The target is N-alpha-acetyltransferase NAT5 from Saccharomyces cerevisiae.

Target sequence: MGRDICTLDNVYANNLGMLTKLAHVTVPNLYQDAFFSALFAEDSLVAKNKKPSSKKDVHFTQMAYYSEIPVGGLVAKLVPKKQNELSLKGIQIEFLGVLPNYRHKSIGSKLLKFAEDKCSECHQHNVFVYLPAVDDLTKQWFIAHGFEQVGETVNNFIKGVNGDEQDAILLKKHIS

Starting minibinder: MTIDELFDKLQKKLLELGEKYGVPTSEYYIMLSEKEDDEQFRKFYKEFEEFIEKLIKEYEEEQ

This is the structural model for those sequences.
Amino acid sequence: MGRDICTLDNVYANNLGMLTKLAHVTVPNLYQDAFFSALFAEDSLVAKNKKPSSKKDVHFTQMAYYSEIPVGGLVAKLVPKKQNELSLKGIQIEFLGVLPNYRHKSIGSKLLKFAEDKCSECHQHNVFVYLPAVDDLTKQWFIAHGFEQVGETVNNFIKGVNGDEQDAILLKKHIS
Amino acid sequence: MTIDELFDKLQKKLLELGEKYGVPTSEYYIMLSEKEDDEQFRKFYKEFEEFIEKLIKEYEEEQ
Repeated sequence: MGRDICTLDNVYANNLGMLTKLAHVTVPNLYQDAFFSALFAEDSLVAKNKKPSSKKDVHFTQMAYYSEIPVGGLVAKLVPKKQNELSLKGIQIEFLGVLPNYRHKSIGSKLLKFAEDKCSECHQHNVFVYLPAVDDLTKQWFIAHGFEQVGETVNNFIKGVNGDEQDAILLKKHIS
Repeated sequence: MTIDELFDKLQKKLLELGEKYGVPTSEYYIMLSEKEDDEQFRKFYKEFEEFIEKLIKEYEEEQ
């Protein structure tokens, strides 16, 4: 058995570009560059001498490195209140991607655990994710990690960067 | 080569292979399982995996 060295680190301004490139390779055509740059955008308004906003989105990010090569990434968002009757509160996984060659090395599971730990730290009880309804292997992966589907398929929920629309399903995992 | 250059080459290769095997960009979502029994998608995916492995190995040997 070879030595598997996987290290996790936060995403900062200096490696945000790498997270963006990783997303374009692992989940292409789904994330506009603006999604990633917006992770830090509200700090610029605060820096311009405006009152801090208590409504600023809180994101949790992680990069996974294998022998110092970035091979996986996670972006999650704290959703502290339901937005409507059809939404959840908790930790929403917005991006989780791993290079194909590294999927059998539990990197996705380590990234998911980070999101679950953040859920507990924030006193939340759900980790949830929207997936393309047609993506059965990803659905099975989350189900194997304790997720369950919530509600019915949401028509045309996912908007790709080239204007493609896909139906989505919502999966959640209960965190004690 | 740098890590940035490595990922630029990966993205370029992904698009090249998608065109070669006729895989629409809307189907490049890398966890796409519904295409596993599609011969062109399997060739696309296999060649991409081989390219990733080759490029990472080259990067590591230069370090």

Every structure and binding effect described here is a computed prediction, and none has been measured.

What does Glu36→Met do in the loop between the binder's two helices? The mutant ranks about level with the starting design, which remains the incumbent. Neither side chain keeps a lasting contact with NAT5, which may explain the tie, although the binder shifts and trades some contacts elsewhere.

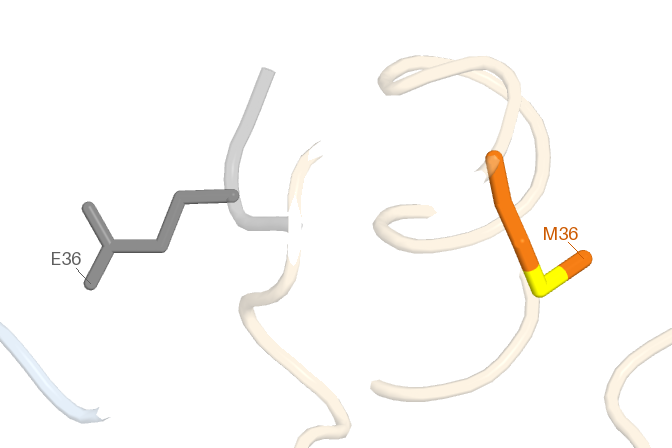
Glu36→Met, with the old binder overlaid on the new pose, the old side chain gray and the new one orange; target residues, blue in close-ups, are too distant to appear. Here and below, any dashes link polar atoms that lie close in one sampled model; the description keeps to bonds found in a majority of the models.

How does Leu32→Val, in the same loop, fare? Predicted affinity is lower, so leucine stays. Leucine only grazes the target's Asp135, whereas valine rests against its Trp141 in a shifted pose. Despite some new contacts, the first helix loses Ile3's packing against NAT5's Met18 and Pro70, along with Asp8's salt bridge to NAT5's Lys21. Those losses may outweigh the gains.

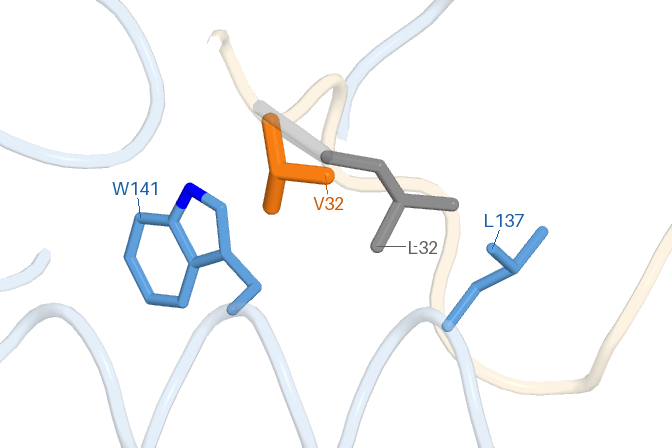
Leu32→Val beside target Leu137 and Trp141, with the old binder overlaid on the new pose.

What about Ile56→Met in the second helix? The calculation has no real preference, and the incumbent stands. Both side chains lie against the target's Ile69 and Tyr102, suggesting that this patch accepts either a branched or a flexible hydrophobic partner.

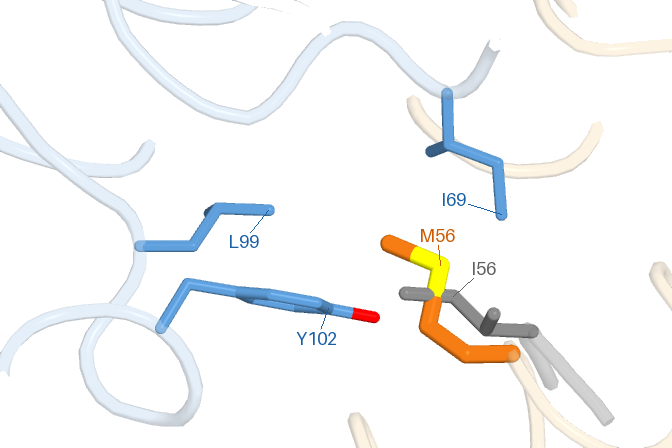
Ile56→Met with target Ile69, Leu99 and Tyr102.

Does Asp4→Ser, early in the first helix, change anything? Predicted affinity is higher, and this mutant becomes the incumbent. Aspartate forms a salt bridge with the target's Lys21, while serine only brushes that lysine and nearby Met18. The contacts do not explain the gain, though the binder's Asp8 also pairs with the lysine, so a second acid may be dispensable.

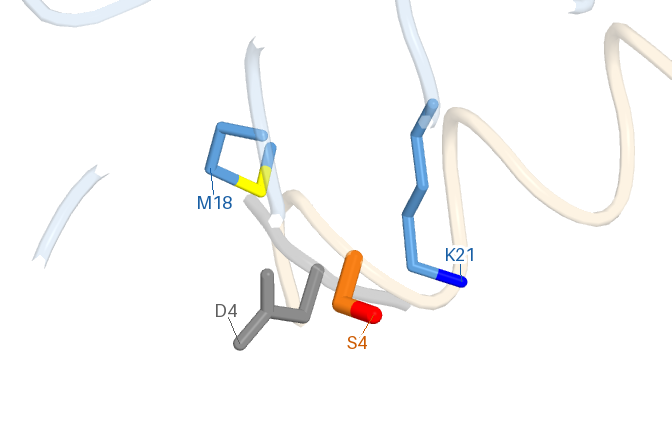
Asp4→Ser with target Met18 and Lys21.

With Ser4 in place, what comes of Glu27→Ser in the loop? The ranking is essentially unchanged, and the mutation is not kept. Glutamate has no consistent partner on NAT5, while serine meets the target's Pro28. Other contacts appear too, but the binder's Phe7 loses touch with target Met18, so the changes may cancel.

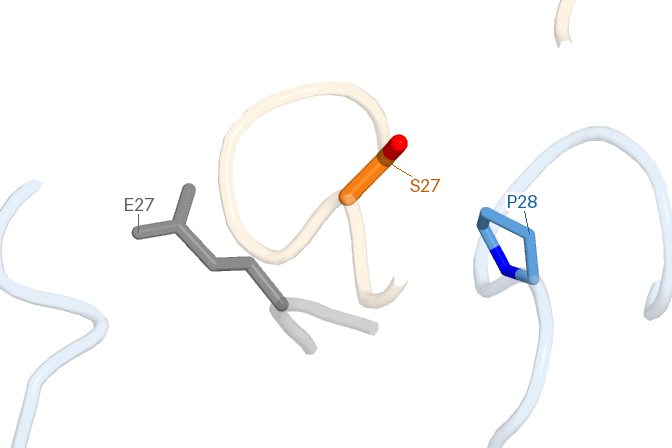
Glu27→Ser near target Pro28, with the old binder superimposed on the new pose.

Where does Glu49→Ile, in the second helix, rank? It ranks slightly higher, and Ile49 joins Ser4 in the incumbent. Both residues sit against the target's Pro100 and Asn101 and make a backbone hydrogen bond to the latter. An uncharged side chain may suit the proline's nonpolar ring better, though a new contact between binder Glu34 and target Leu137 could also contribute.

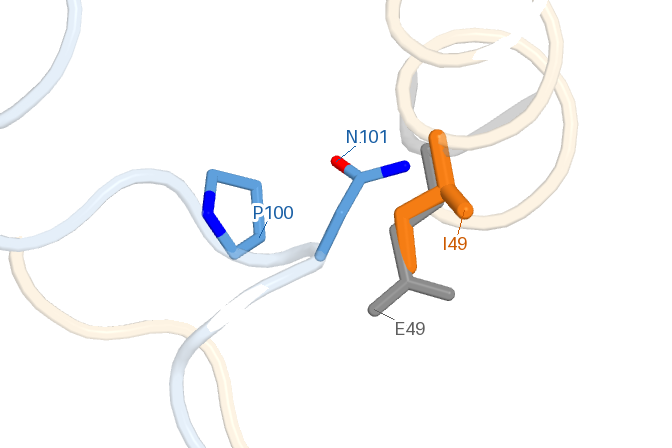
Glu49→Ile with target Pro100 and Asn101.

What happens with Ile3→Tyr at the start of the first helix? The mutant is strongly disfavored by the calculation and is dropped. Isoleucine nestles against a hydrophobic patch formed by the target's Met18, Ile69 and Pro70. With tyrosine, the binder cannot be placed reliably, so there are no new contacts to interpret. A plausible reading is that the large ring and its polar hydroxyl do not fit.

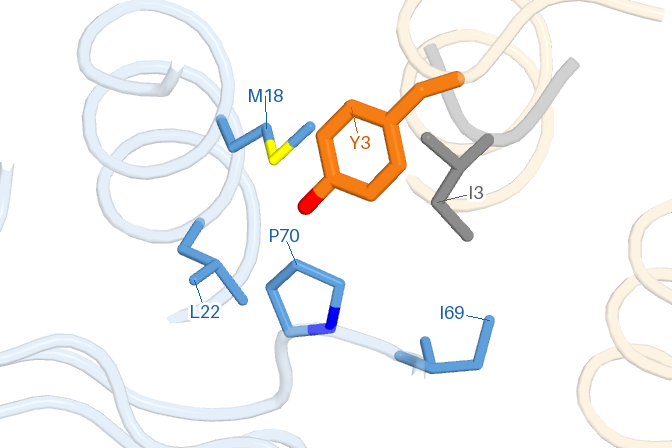
Ile3→Tyr with target Met18, Leu22, Ile69 and Pro70.

How does the second helix take Glu53→His? Predicted affinity is about the same, and glutamate stays. Either residue merely skims the target's Asn101, so this position seems peripheral. The loop picks up contacts with no evident benefit.

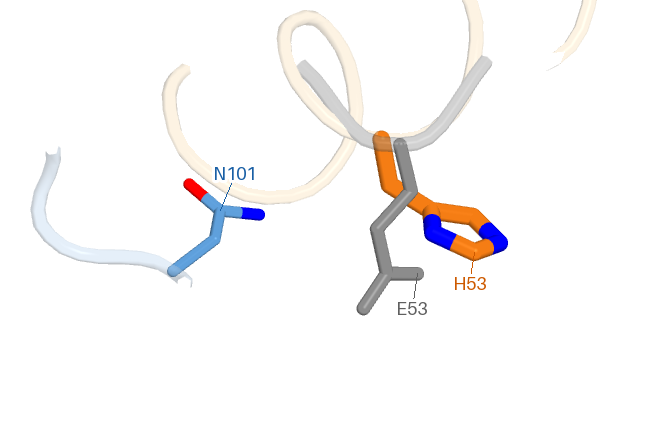
Glu53→His beside target Asn101.

What if a loop acid is shortened by Glu34→Asp? The two designs are comparable by the score, leaving the incumbent in place. Glutamate leans on the target's Leu137, which aspartate, with the same charge and one carbon fewer, scarcely reaches. That contact may matter little, or new loop contacts may compensate.

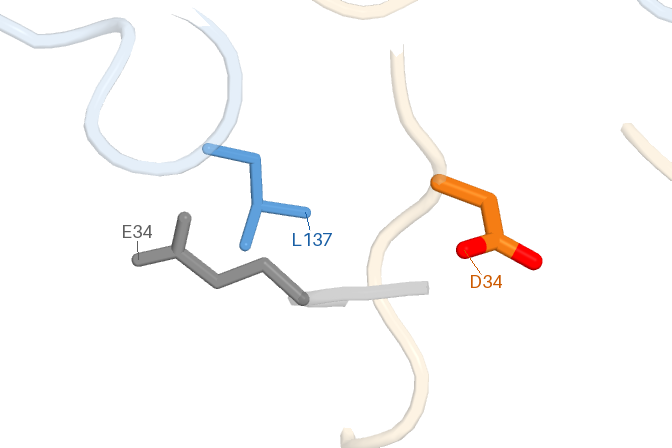
Glu34→Asp near target Leu137, with the old binder overlaid on the new pose.

What is the effect of Met31→Glu in the loop? The mutant is inferior by the score, so methionine stays. Methionine makes a backbone hydrogen bond to the target's Arg103, whereas glutamate forms a salt bridge with that arginine and presses against both it and target Leu137. However, the binder's Glu34 now lies near NAT5's likewise negative Asp135, and the binder's Ile3 loses target Ile69. These changes, and the cost of drawing a charge out of water, may exceed what the salt bridge offers.

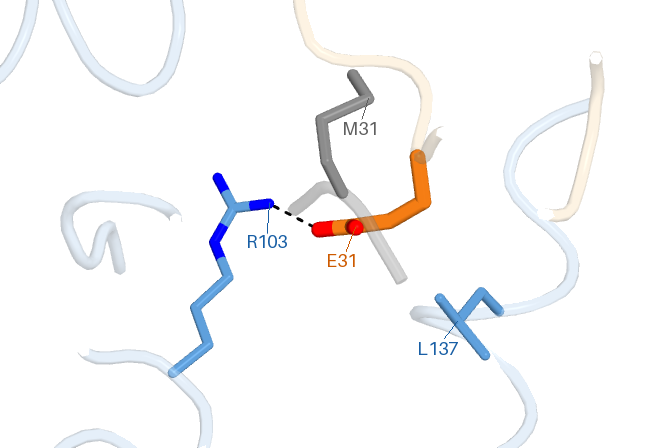
Met31→Glu with target Arg103 and Leu137.

And Ile30→Phe, one position earlier? It ranks alongside the incumbent and is not adopted. Isoleucine has no persistent target contact in the incumbent, while phenylalanine reaches NAT5's Leu96, Gly97, Thr138 and Phe142 and makes a backbone hydrogen bond to its Arg103. The binder's Ser4 loses a hydrogen bond to target Lys21, but the contacts do not clearly explain why so much new packing brings no advantage.

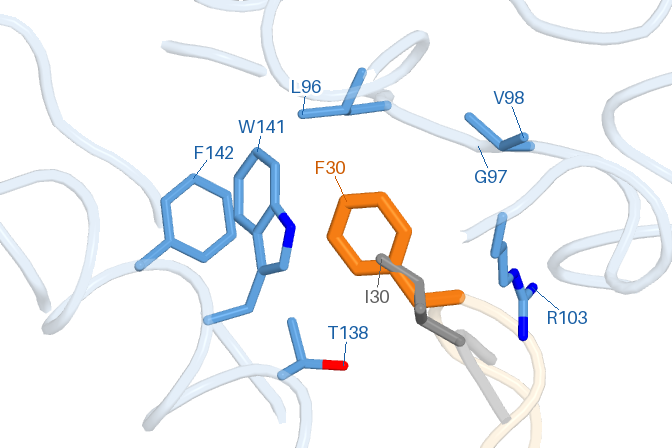
Ile30→Phe among target residues including Leu96, Gly97, Arg103, Thr138 and Phe142.

What does Gln11→Leu do in the first helix? Predicted affinity is far lower, and the mutation is discarded. Glutamine lightly touches the target's His24 and Val25, while leucine engages its Lys21, Val25 and Leu99 with the binder in a different pose. Leucine's nonpolar contacts look reasonable locally, but they may come at the expense of the overall fit.

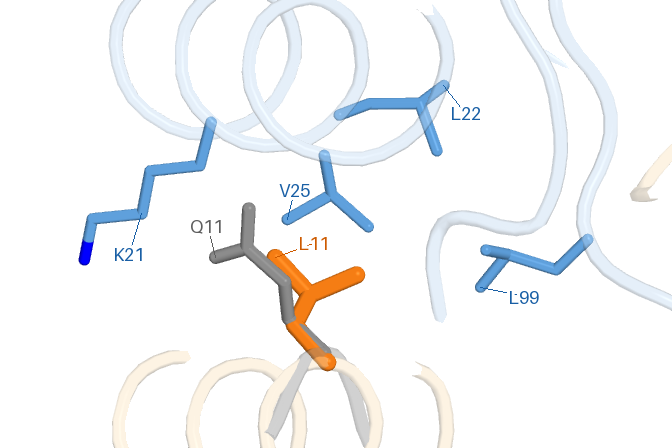
Gln11→Leu with target Lys21, Leu22, Val25 and Leu99, the old binder superimposed on the new pose.

Back in the second helix, how does Ile49→His compare? The calculation rates the two about equally, and Ile49 is retained. Histidine preserves the packing against target Pro100 and Asn101 and the backbone hydrogen bond, and adds a further hydrogen bond to the asparagine. Since histidine is often neutral, the earlier slight gain here may owe more to removing a negative charge than to isoleucine itself.

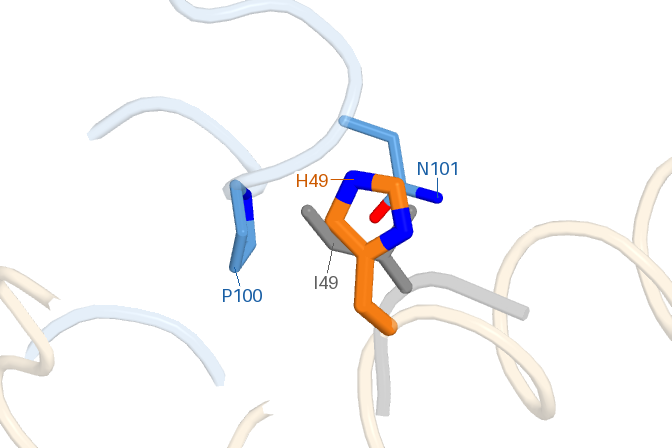
Ile49→His with target Pro100 and Asn101.

How does the first helix respond to Gln11→Tyr? This mutant is slightly favored by the calculation and becomes the incumbent, carrying Ser4 and Ile49 along. Where glutamine only skirts the target's His24 and Val25, tyrosine settles against His24. An aromatic ring is a natural partner for histidine's flat side chain, which may be why tyrosine and leucine fare so differently.

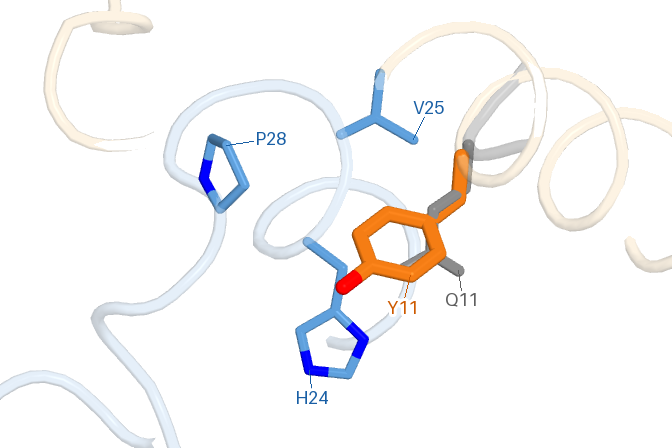
Gln11→Tyr with target His24, Val25 and Pro28.

What does Met31→Trp bring to the loop? Predicted affinity hardly moves, so the incumbent holds. Methionine now only grazes the target's Leu137, while tryptophan spreads across its Arg103, Asp135 and Thr138. There appears to be room for a large ring, but little reward for it.

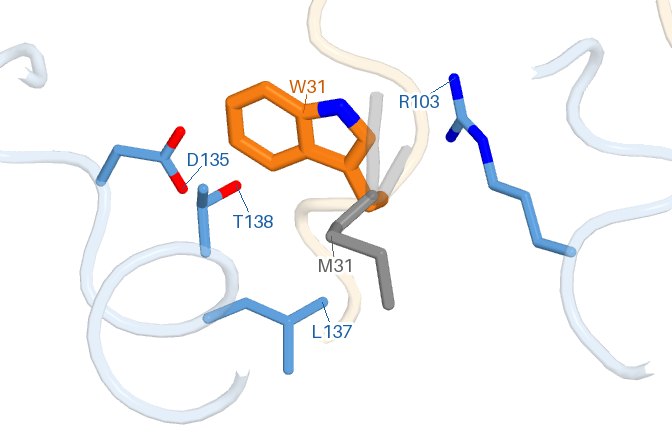
Met31→Trp with target Arg103, Asp135, Leu137 and Thr138.

How does Met31→Glu fare with Tyr11 present? It probably ranks lower, and methionine again stays. In place of methionine's faint contact with target Leu137, glutamate lies against that leucine and target His104, hydrogen bonding to the histidine. Some other contacts form, but the binder's Leu14, Tyr29 and Tyr45 part from the target's Pro28, Val27 and Pro100, respectively. As before, accommodating this acid may cost nonpolar packing elsewhere.

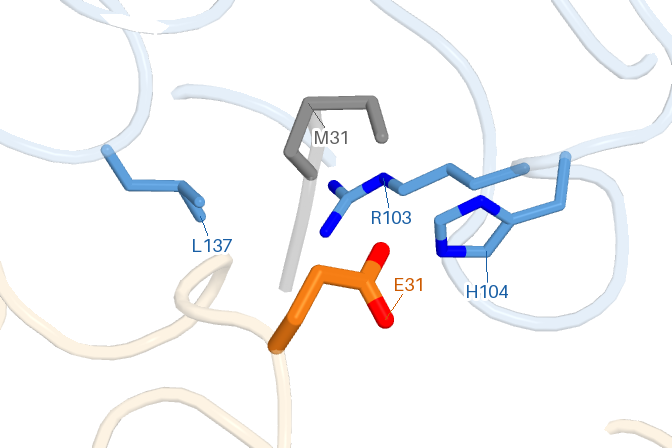
Met31→Glu with target Arg103, His104 and Leu137.

The best design overall combines Asp4→Ser, Glu49→Ile and Gln11→Tyr. Its predicted affinity is far higher than the starting design's, and its interface is modelled with moderate confidence.

Final sequence: MTISELFDKLYKKLLELGEKYGVPTSEYYIMLSEKEDDEQFRKFYKEFIEFIEKLIKEYEEEQ

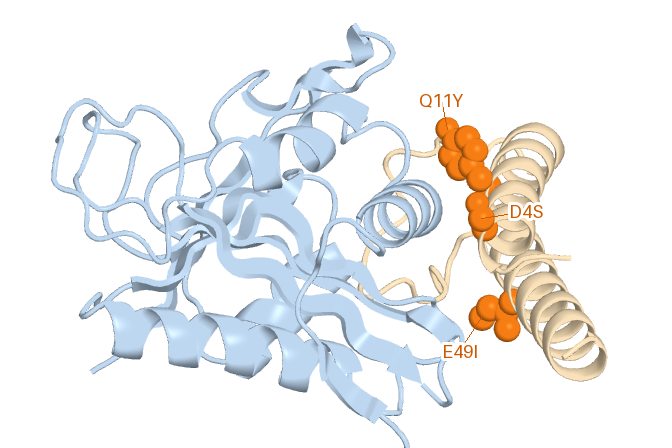
The final complex, with NAT5 pale blue, the binder pale orange and the side chains that differ from the start as orange spheres.

So what does NAT5 want from a binder? The predictions favor a largely hydrophobic face built from both helices. In the first, Ile3 and Phe7 cover the target's patch around Met18 and Pro70, Leu10 and Leu14 meet its Val25, and Asp8 pairs with its Lys21. In the second, Tyr45, Phe48, Ile49 and Ile52 gather around target Pro100, while Ile56 and Tyr59 meet target Ile69. The loop adds Tyr28 and Tyr29 against the target's Val27, Pro28 and Pro132. Most of these binder positions go unmutated, so their importance is inferred from the modelled contacts.

Among the binder positions tested, the calculation favors isoleucine over tyrosine at 3 and a small, neutral serine over aspartate at 4. It leans slightly toward an aromatic tyrosine at 11 and an uncharged residue at 49, and accepts either isoleucine or methionine at 56. Besides tyrosine at 3, the choices it disfavors are leucine at 11, valine at 32 and glutamate at 31. No loop mutation tried raises predicted affinity, even when it adds contacts, so the predictions favor preserving the fit of the helices over adding loop contacts at their expense.